The target was peptide deformylase from Streptosporangiales.

Target sequence: MREIRVIGDPVLRTPAEPVTEFDRELRRLIDEMFQAMYAVDGVGLAGPQIGVPRRLFVYDISGRKGHVVNPVLTVDDPEETIDQEGCLSVPDRDTRKPIYAAVARASGVTIEGLDRLQRPVRVKARGSLARCFQHETEHLDGKLYVDRLPRSEARKIMLKA

Starting minibinder sequence: QEYYFSNEQVRRLYRYLKRRSREEDGYEDINNPDDDDEDDDEGIDYERLNRRVYRSLFLPPIY

In silico complex, binder last:
Amino acid sequence: MREIRVIGDPVLRTPAEPVTEFDRELRRLIDEMFQAMYAVDGVGLAGPQIGVPRRLFVYDISGRKGHVVNPVLTVDDPEETIDQEGCLSVPDRDTRKPIYAAVARASGVTIEGLDRLQRPVRVKARGSLARCFQHETEHLDGKLYVDRLPRSEARKIMLKA
Amino acid sequence: QEYYFSNEQVRRLYRYLKRRSREEDGYEDINNPDDDDEDDDEGIDYERLNRRVYRSLFLPPIY
């Protein structure tokens, strides 16, 4: 099973590359991503979080399950909601538990892309699913949720992680 | 290891969570084969499902 990469690893800050091969290795990778996510009780996981610099993510949050290859996110409703958000790649170095913070995200989004068989995927979402899609898509651009926090709060998290 | 819910309870709670979440967030899916897969009772990992259902009910998500 692939290990979860944590803040400080360069792969998390490097924009991921598009997937160009829709083959058996891609299908196996997606299965591995789901298993890695489940092993750590996550509800989403992006390729860079397991050291794979490719533009894909998996999710399973409150019975909404899927994967998106080469995702493009569109904000449908830019009104922000603030909620507790933690990241598998930002753990407390002592307890190993995710560090949560209040993060503002757009309330409604549409994600589009391809599945592992190169079929079109289009999912419209609000609430926690919309938050999930925004969080995972940012990983593909080398961004972490700490980037959205006030500087003093981000510094405190960086010292704990 | 330790289950929060019986196998029957956790299946019922999971169906409830799916329904509630879809109603609350307006989830719309045109093509999503993972979501449309038929459930296969012979492959259910109840320890995992128990933990996931519990976390969905009581804890903030981990992205």
């Amino acid at each position: 099973m692939r290990e979860i990469r944590v803040i400080g690893d360069p792969v998390l800050r490097t924009p991921a590359e598009p997937v160009t091969e829709f083959d058996r290795e891609l299908r196996r990778l997606i299965d591995e991503m789901f298993q890695a996510m489940y092993a750590v009780d996550g509800v989403g996981l992006a390729g860079p979080q397991i050291g794979v610099p490719r533009r894909l993510f998996v999710y399973d949050i409150s019975g909404r399950k899927g994967h998106v290859v080469n995702p493009v996110l569109t904000v449908d409703d830019p009104e922000e909601t603030i909620d507790q958000e933690g990241c598998l790649s930002v753990p407390d170095r002592d307890t190993r538990k995710p560090i949560y913070a209040a993060v503002a995200r757009a309330s409604g989004v549409t994600i589009e892309g391809l599945d592992r068989l190169q079929r079109p995927v289009r999912v419209k979402a609000r609430g926690s699913l919309a938050r999930c899609f925004q969080h995972e898509t940012e990983h593909l651009d080398g961004k972490l949720y700490v980037d959205r926090l006030p500087r003093s709060e981000a510094r405190k998290i960086m010292l704990k992680a | 290891q330790e289950y929060y819910f019986s196998n029957e309870q956790v299946r019922r709670l999971y169906r409830y969570l799916k329904r509630r979440s879809r109603e609350e967030d307006g989830y719309e899916d045109i093509n999503n084969p993972d979501d449309d897969d038929e459930d296969d009772d012979e492959g259910i990992d109840y320890e995992r499902l128990n933990r996931r259902v519990y976390r969905s009910l009581f804890l903030p998500p981990i992205y």

All structures here were computed rather than measured, and every effect on binding is a prediction drawn from them.

## Candidate 1: D25G/D34Y/Y63F

In the starting binder, D25 formed a salt bridge with target R64, D34 formed another with target R116, and the terminal Y63 lay among target V43, E85, R131, C132 and H135. The candidate with D25G/D34Y/Y63F ranked better and became the parent sequence.

F63 added contact with target I61 and hydrogen bonds from its backbone to target Q49 and L88, suggesting that the ring fitted better without its hydroxyl. Y34 rested against target H67. Both old salt bridges disappeared, but binder E28 took over the pairing with target R64. No single substitution could be credited.

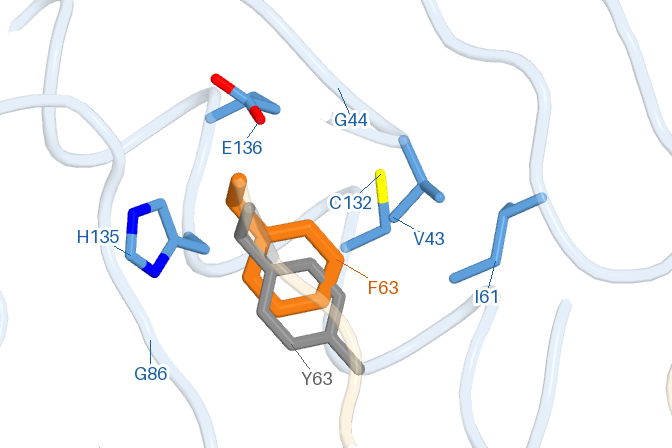
Y63F among target V43, I61, G86, C132 and H135, with the old side chain gray, the new one orange and target residues blue. Here and below, any dashes link polar atoms that lie close in one sampled model; the text follows the consensus of the predictions, so the two can differ.

## Candidate 2: K18Q/E24R/E28Y/D29W

In the binder's first helix, K18 lay against target G63 and E24 grazed target R126. In its strand, E28 paired with target R64 and D29 skimmed target P120 to R122. Replacing all four gave a candidate that ranked worse.

Q18 hydrogen-bonded to the backbone of target G63, Y28 leaned on target R64 and V123, and W29 met target R122. These contacts may have been poor compensation for the lost salt bridge.

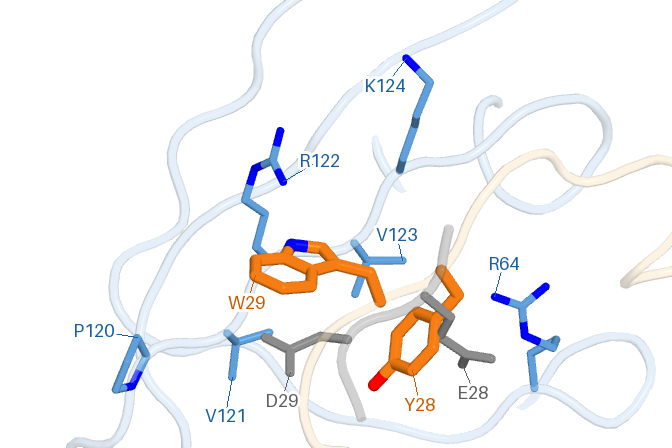
E28Y/D29W beside target R64 and P120 to K124.

## Candidate 3: R55L

R55, in the binder's second helix, rested against target D41. The R55L candidate ranked about level with the parent sequence and was not kept. Leucine preserved the contact, which suggested that it did not depend on a positive charge.

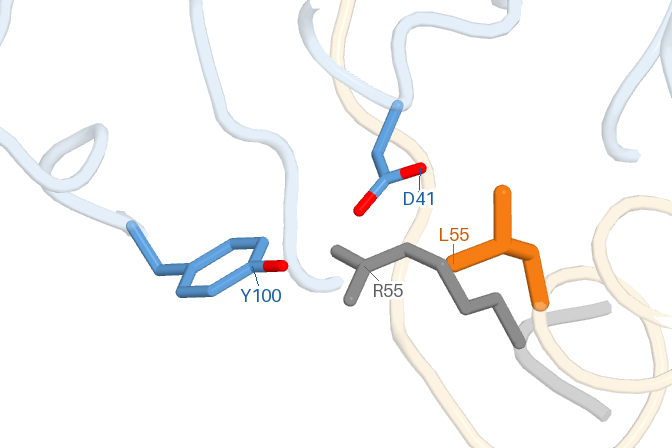
R55L with target D41 and Y100.

## Candidate 4: I30V/R55L/F58Y

Here R55L, beside target D41, was joined by substitutions at loop residue I30 and second-helix residue F58, neither of which touched the target consistently. The ranking scarcely moved, and the parent sequence stood. V30 and Y58 found no lasting partners either, the likely reason that these conservative changes mattered little.

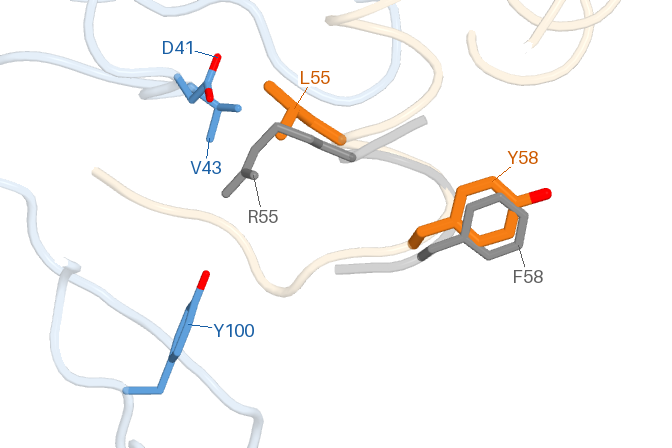
R55L/F58Y with target D41, V43 and Y100.

## Candidate 5: D29E

D29E lengthened an acidic strand residue that had only brushed target P120, V121 and R122. It ranked about the same and was set aside. Although binder I30 and N31 gained contacts nearby, E29 merely grazed target R122, so extra reach alone seemed insufficient for a salt bridge.

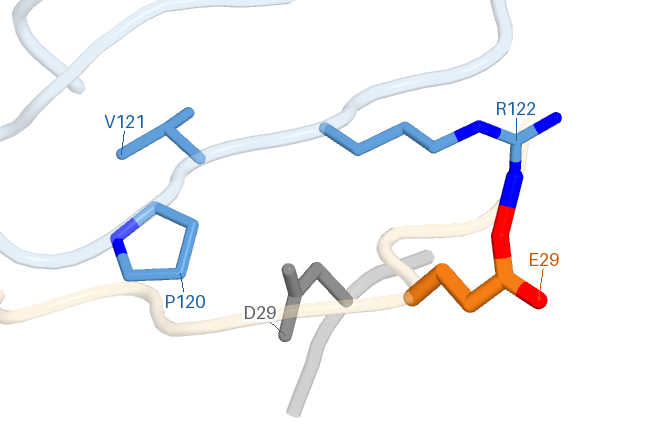
D29E beside target P120, V121 and R122.

## Candidate 6: I30V

Taken alone, I30V trimmed a loop side chain that had no stable partner on the target. It ranked neither appreciably better nor worse, and isoleucine stayed. Valine was equally detached, so there was probably little to gain or lose.

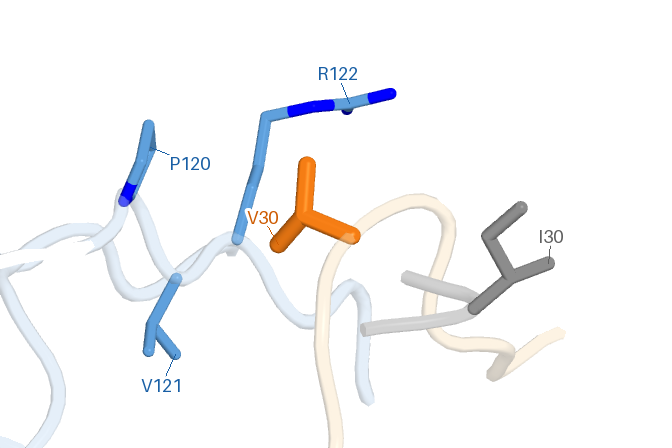
I30V near target P120, V121 and R122, with the old binder laid onto the new pose.

## Candidate 7: K18N

K18N shortened and neutralized the first-helix residue lying against target G63. The candidate ranked on a par with the parent sequence and was not adopted. N18 kept that contact and hydrogen-bonded to the backbone of target S62 and G63. Such bonds must compete with water, which may explain why they brought no clear benefit.

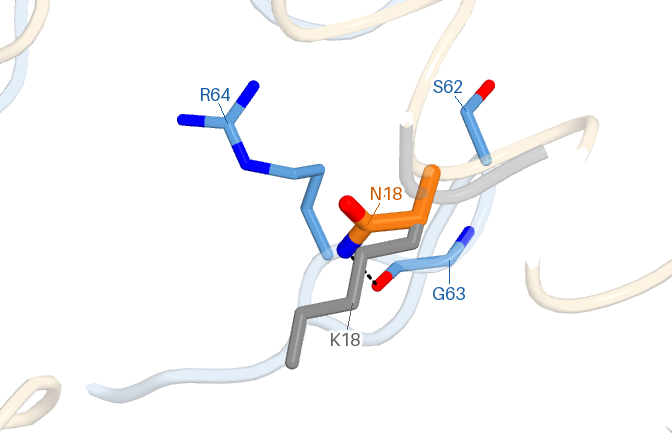
K18N beside target S62, G63 and R64.

## Candidate 8: E28D

Binder E28 lay along target R64 and formed a salt bridge with it. Shortening it through E28D left the ranking essentially unchanged, and glutamate was retained. Aspartate still made the bridge, suggesting that either length served as long as the charge remained.

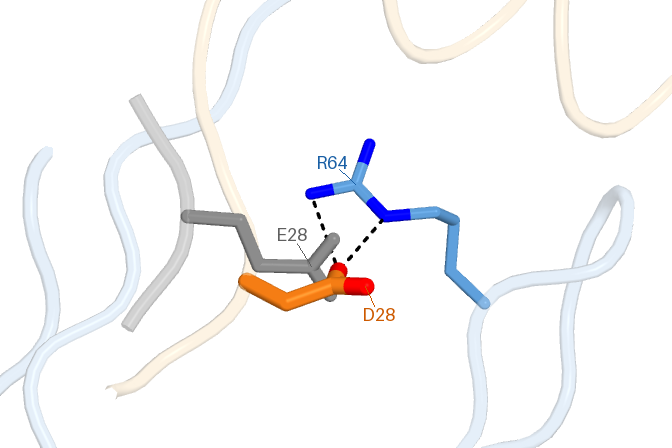
E28D with target R64.

## Candidate 9: D29E/I30W/R55L/F58Y

Of the binder residues replaced here, R55 touched target D41, D29 brushed target P120 to R122, and I30 and F58 had no persistent contacts. This combination ranked better, and all four substitutions entered the parent sequence.

W30 spread across target G66, H67, D115 and V121, while E29 now held target R122 by both a salt bridge and backbone hydrogen bonding. L55 stayed on target D41, and Y58 remained free. Because the other three substitutions had been neutral earlier, the broad indole ring was the likeliest contributor, reaching a surface that isoleucine and valine had missed. It was never tried alone, however, and may have worked together with E29.

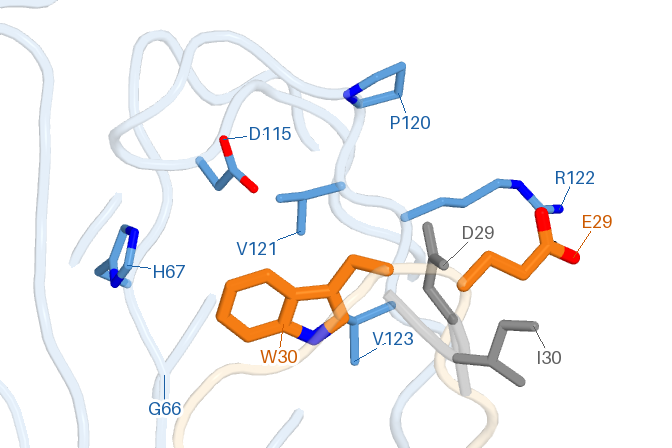
D29E/I30W with target G66, H67, D115, V121 and R122, the old binder laid onto the new pose.

## Candidate 10: D41E

The binder's own D41 sat in an acidic loop, without sustained contact with the target. With D41E the candidate ranked better and became the parent sequence. E41 was just as unengaged, so the contacts did not explain the gain.

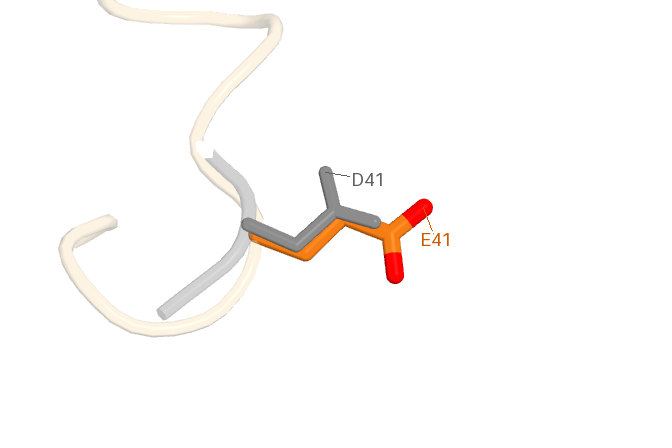
D41E in the binder, with no target residue close enough to be drawn.

## Candidate 11: L59V

L59V altered a loop residue just after the second helix that had no regular contact with the target. It ranked worse.

V59 grazed target Y100. Farther away, binder W30 slipped from target G66 and H67 toward V123, and binder Y14 lost a hydrogen bond to target D60. Valine branches close to the backbone and may have constrained the tail enough to shift the pose.

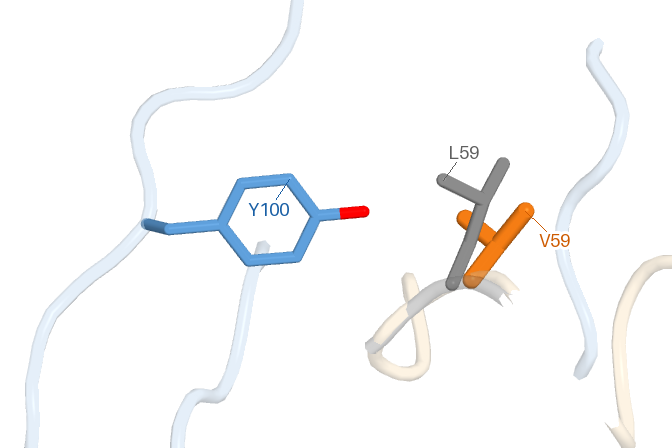
L59V near target Y100.

## Candidate 12: E28Q

In the parent sequence, E28 paired with target R64 and touched target V123. E28Q, which removed the charge while nearly preserving the shape, ranked far worse.

Q28 made a backbone hydrogen bond with target K124 but no salt bridge, and binder Y14, L17 and R22 also lost contacts. Set beside the tolerated aspartate, this result pointed to the negative charge as the important feature.

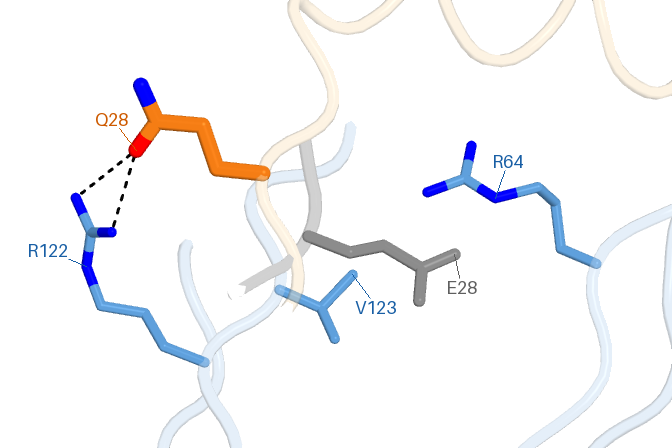
E28Q with target R64, R122 and V123.

## Candidate 13: K18R/E29Y/Y34D/F63Y

Before these substitutions, K18 touched target G63, E29 paired with target R122, Y34 covered target F34 and K65 to H67, and F63 occupied the pocket containing target I61. The candidate ranked far worse.

R18 gained a hydrogen bond to target G63, and D34 recovered its salt bridge with target R116. Y29, however, could not pair by charge with target R122, and Y63 lost touch with target I61 and Q49. Reversing two substitutions from the first candidate plausibly contributed, but the cost could not be apportioned.

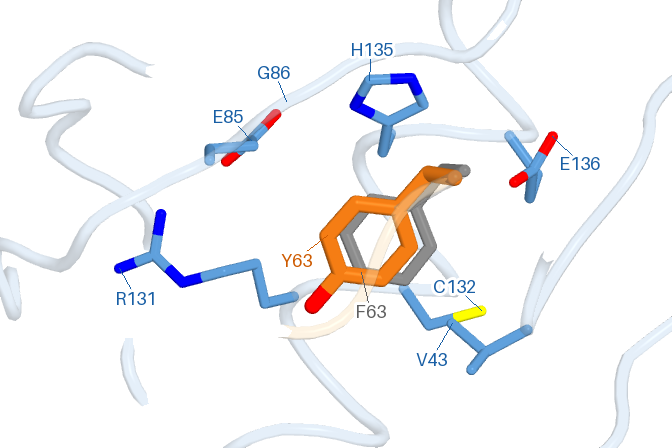
F63Y among target V43, E85, R131, C132, H135 and E136.

## Candidate 14: E28G

E28G removed the strand side chain that had engaged target R64 and V123. The result ranked far worse than the parent sequence.

G28 only skimmed target K124. On either side, binder Y27 lost its backbone hydrogen bond with target K124, and E29 no longer lay against target R122. The missing charge was again the probable cause, perhaps compounded by the flexibility of glycine in a strand.

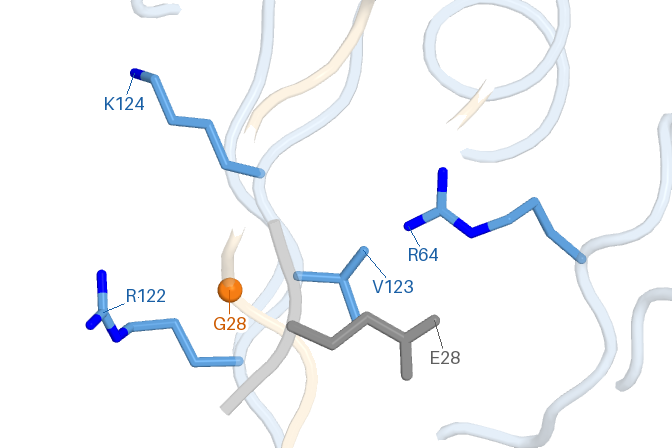
E28G with target R64, R122, V123 and K124.

## Candidate 15: S21Q/R22Q/W30A/D37S

In the first helix, S21 hydrogen-bonded to target R64, and R22 lay against it despite their like charges. In the loop, W30 covered the patch around target H67 and V121, and D37 brushed target K65. Together, the four substitutions ranked far worse.

Q21 kept the hydrogen bond and reached target S62 and L129, while Q22 drew back from target R64. A30 and S37 had no lasting contacts, and binder E29 lost its bonds to target R122. Removal of the indole was a plausible, though unisolated, cause.

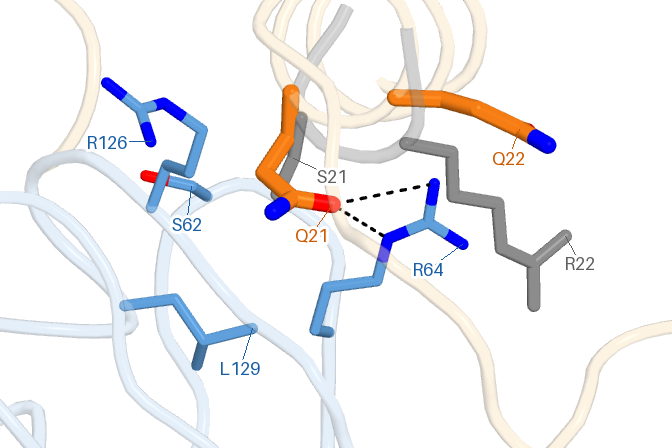
S21Q/R22Q with target S62, R64, R126 and L129.

## Candidate 16: L17I/E24R/D37L

First-helix residues L17 and E24 respectively touched target S62 and grazed target R126 and G127, while loop residue D37 skirted target K65. The L17I/E24R/D37L candidate ranked far worse.

I17 still met target S62, R24 stayed at the edge of target R126, and L37 had no stable partner. Binder Y14 and S56 lost hydrogen bonds to target D60 and S62. The local changes were modest for so large a drop, though removing two acids near basic target residues may have spoiled the charge match.

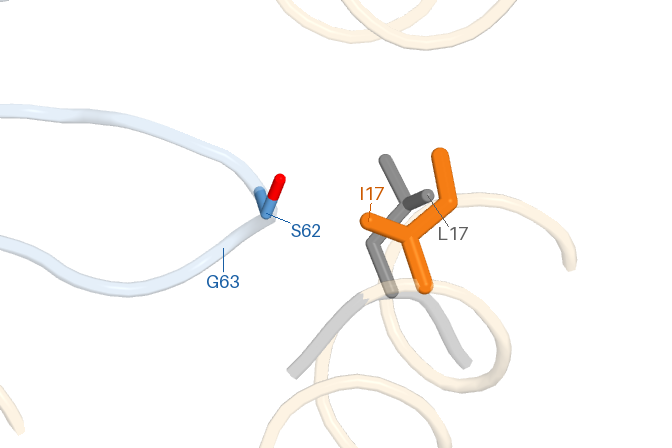
L17I beside target S62 and G63.

## Candidate 17: K18Q/Y27E/E28R/P33W

Binder K18 had rested on target G63, strand residues Y27 and E28 had engaged target K124 and R64, and loop residue P33 had touched target R116. With all four replaced, the candidate ranked far worse.

Q18 hydrogen-bonded to target G63, but E27, R28 and W33 held no steady contacts, and binder E29 lost its backbone bond to target R122. Repulsion between binder R28 and target R64 may have helped to lift the strand away, although the other substitutions could have shared the blame.

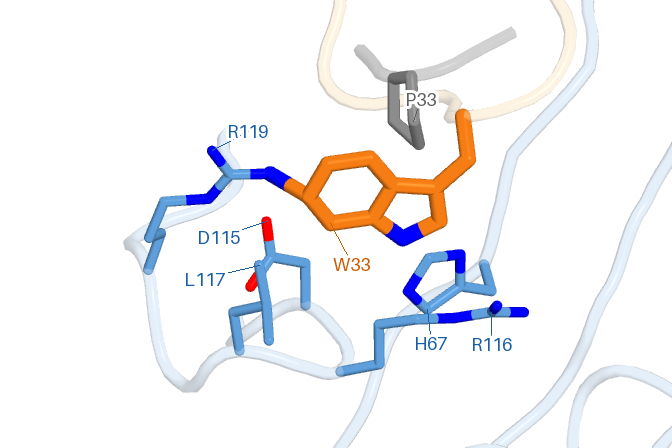
P33W with target H67, D115, R116, L117 and R119.

## What the predictions favored

Candidate 10 was the best design overall. It carried D25G/D29E/I30W/D34Y/D41E/R55L/F58Y/Y63F, ranked far better than the starting binder and had a confidently predicted interface.

Final sequence: QEYYFSNEQVRRLYRYLKRRSREEGGYEEWNNPYDDDEDDEEGIDYERLNRRVYLSLYLPPIF

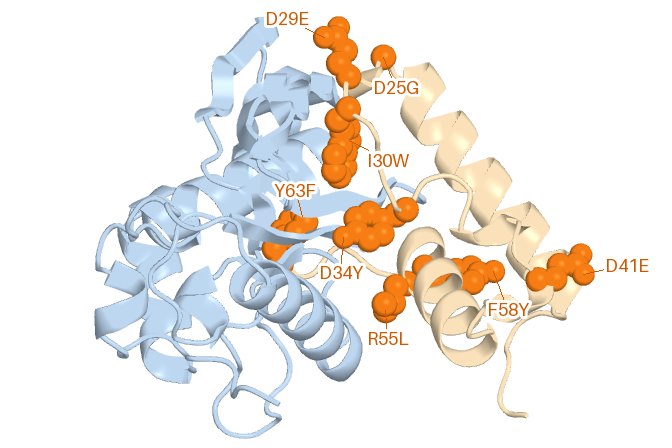
The final complex, with the target pale blue, the binder pale orange and side chains that differ from the start as orange spheres.

The clearest predicted preference was for an acid at binder position 28, facing target R64. Glutamate and aspartate both served, whereas glutamine and glycine ranked far worse. Beside it, the predictions favored glutamate at 29 against target R122, a large aromatic ring at 30 over target H67 and V121, and tyrosine at 34 against target F34 and H67. At the tail they favored phenylalanine at 63, in the pocket lined by target V43, I61, C132 and H135. Support for those four choices came only from combined substitutions. Glutamate at binder position 41 helped on its own, for no visible reason.

The rest of the modeled interface included binder Y14 and S21, hydrogen-bonded to target D60 and R64, binder R48, R51 and R52 along target Q35, Y38 and D41, and the nonpolar tail residues P60 and I62. None of these was varied alone. Binder position 18 tolerated asparagine, and position 55 accepted arginine or leucine.

The predictions argued against neutralizing binder position 28 or placing valine at 59. With less certainty, they also disfavored reversing the charge at 28, shrinking W30, restoring D34 and Y63, and removing acids near the target's basic residues.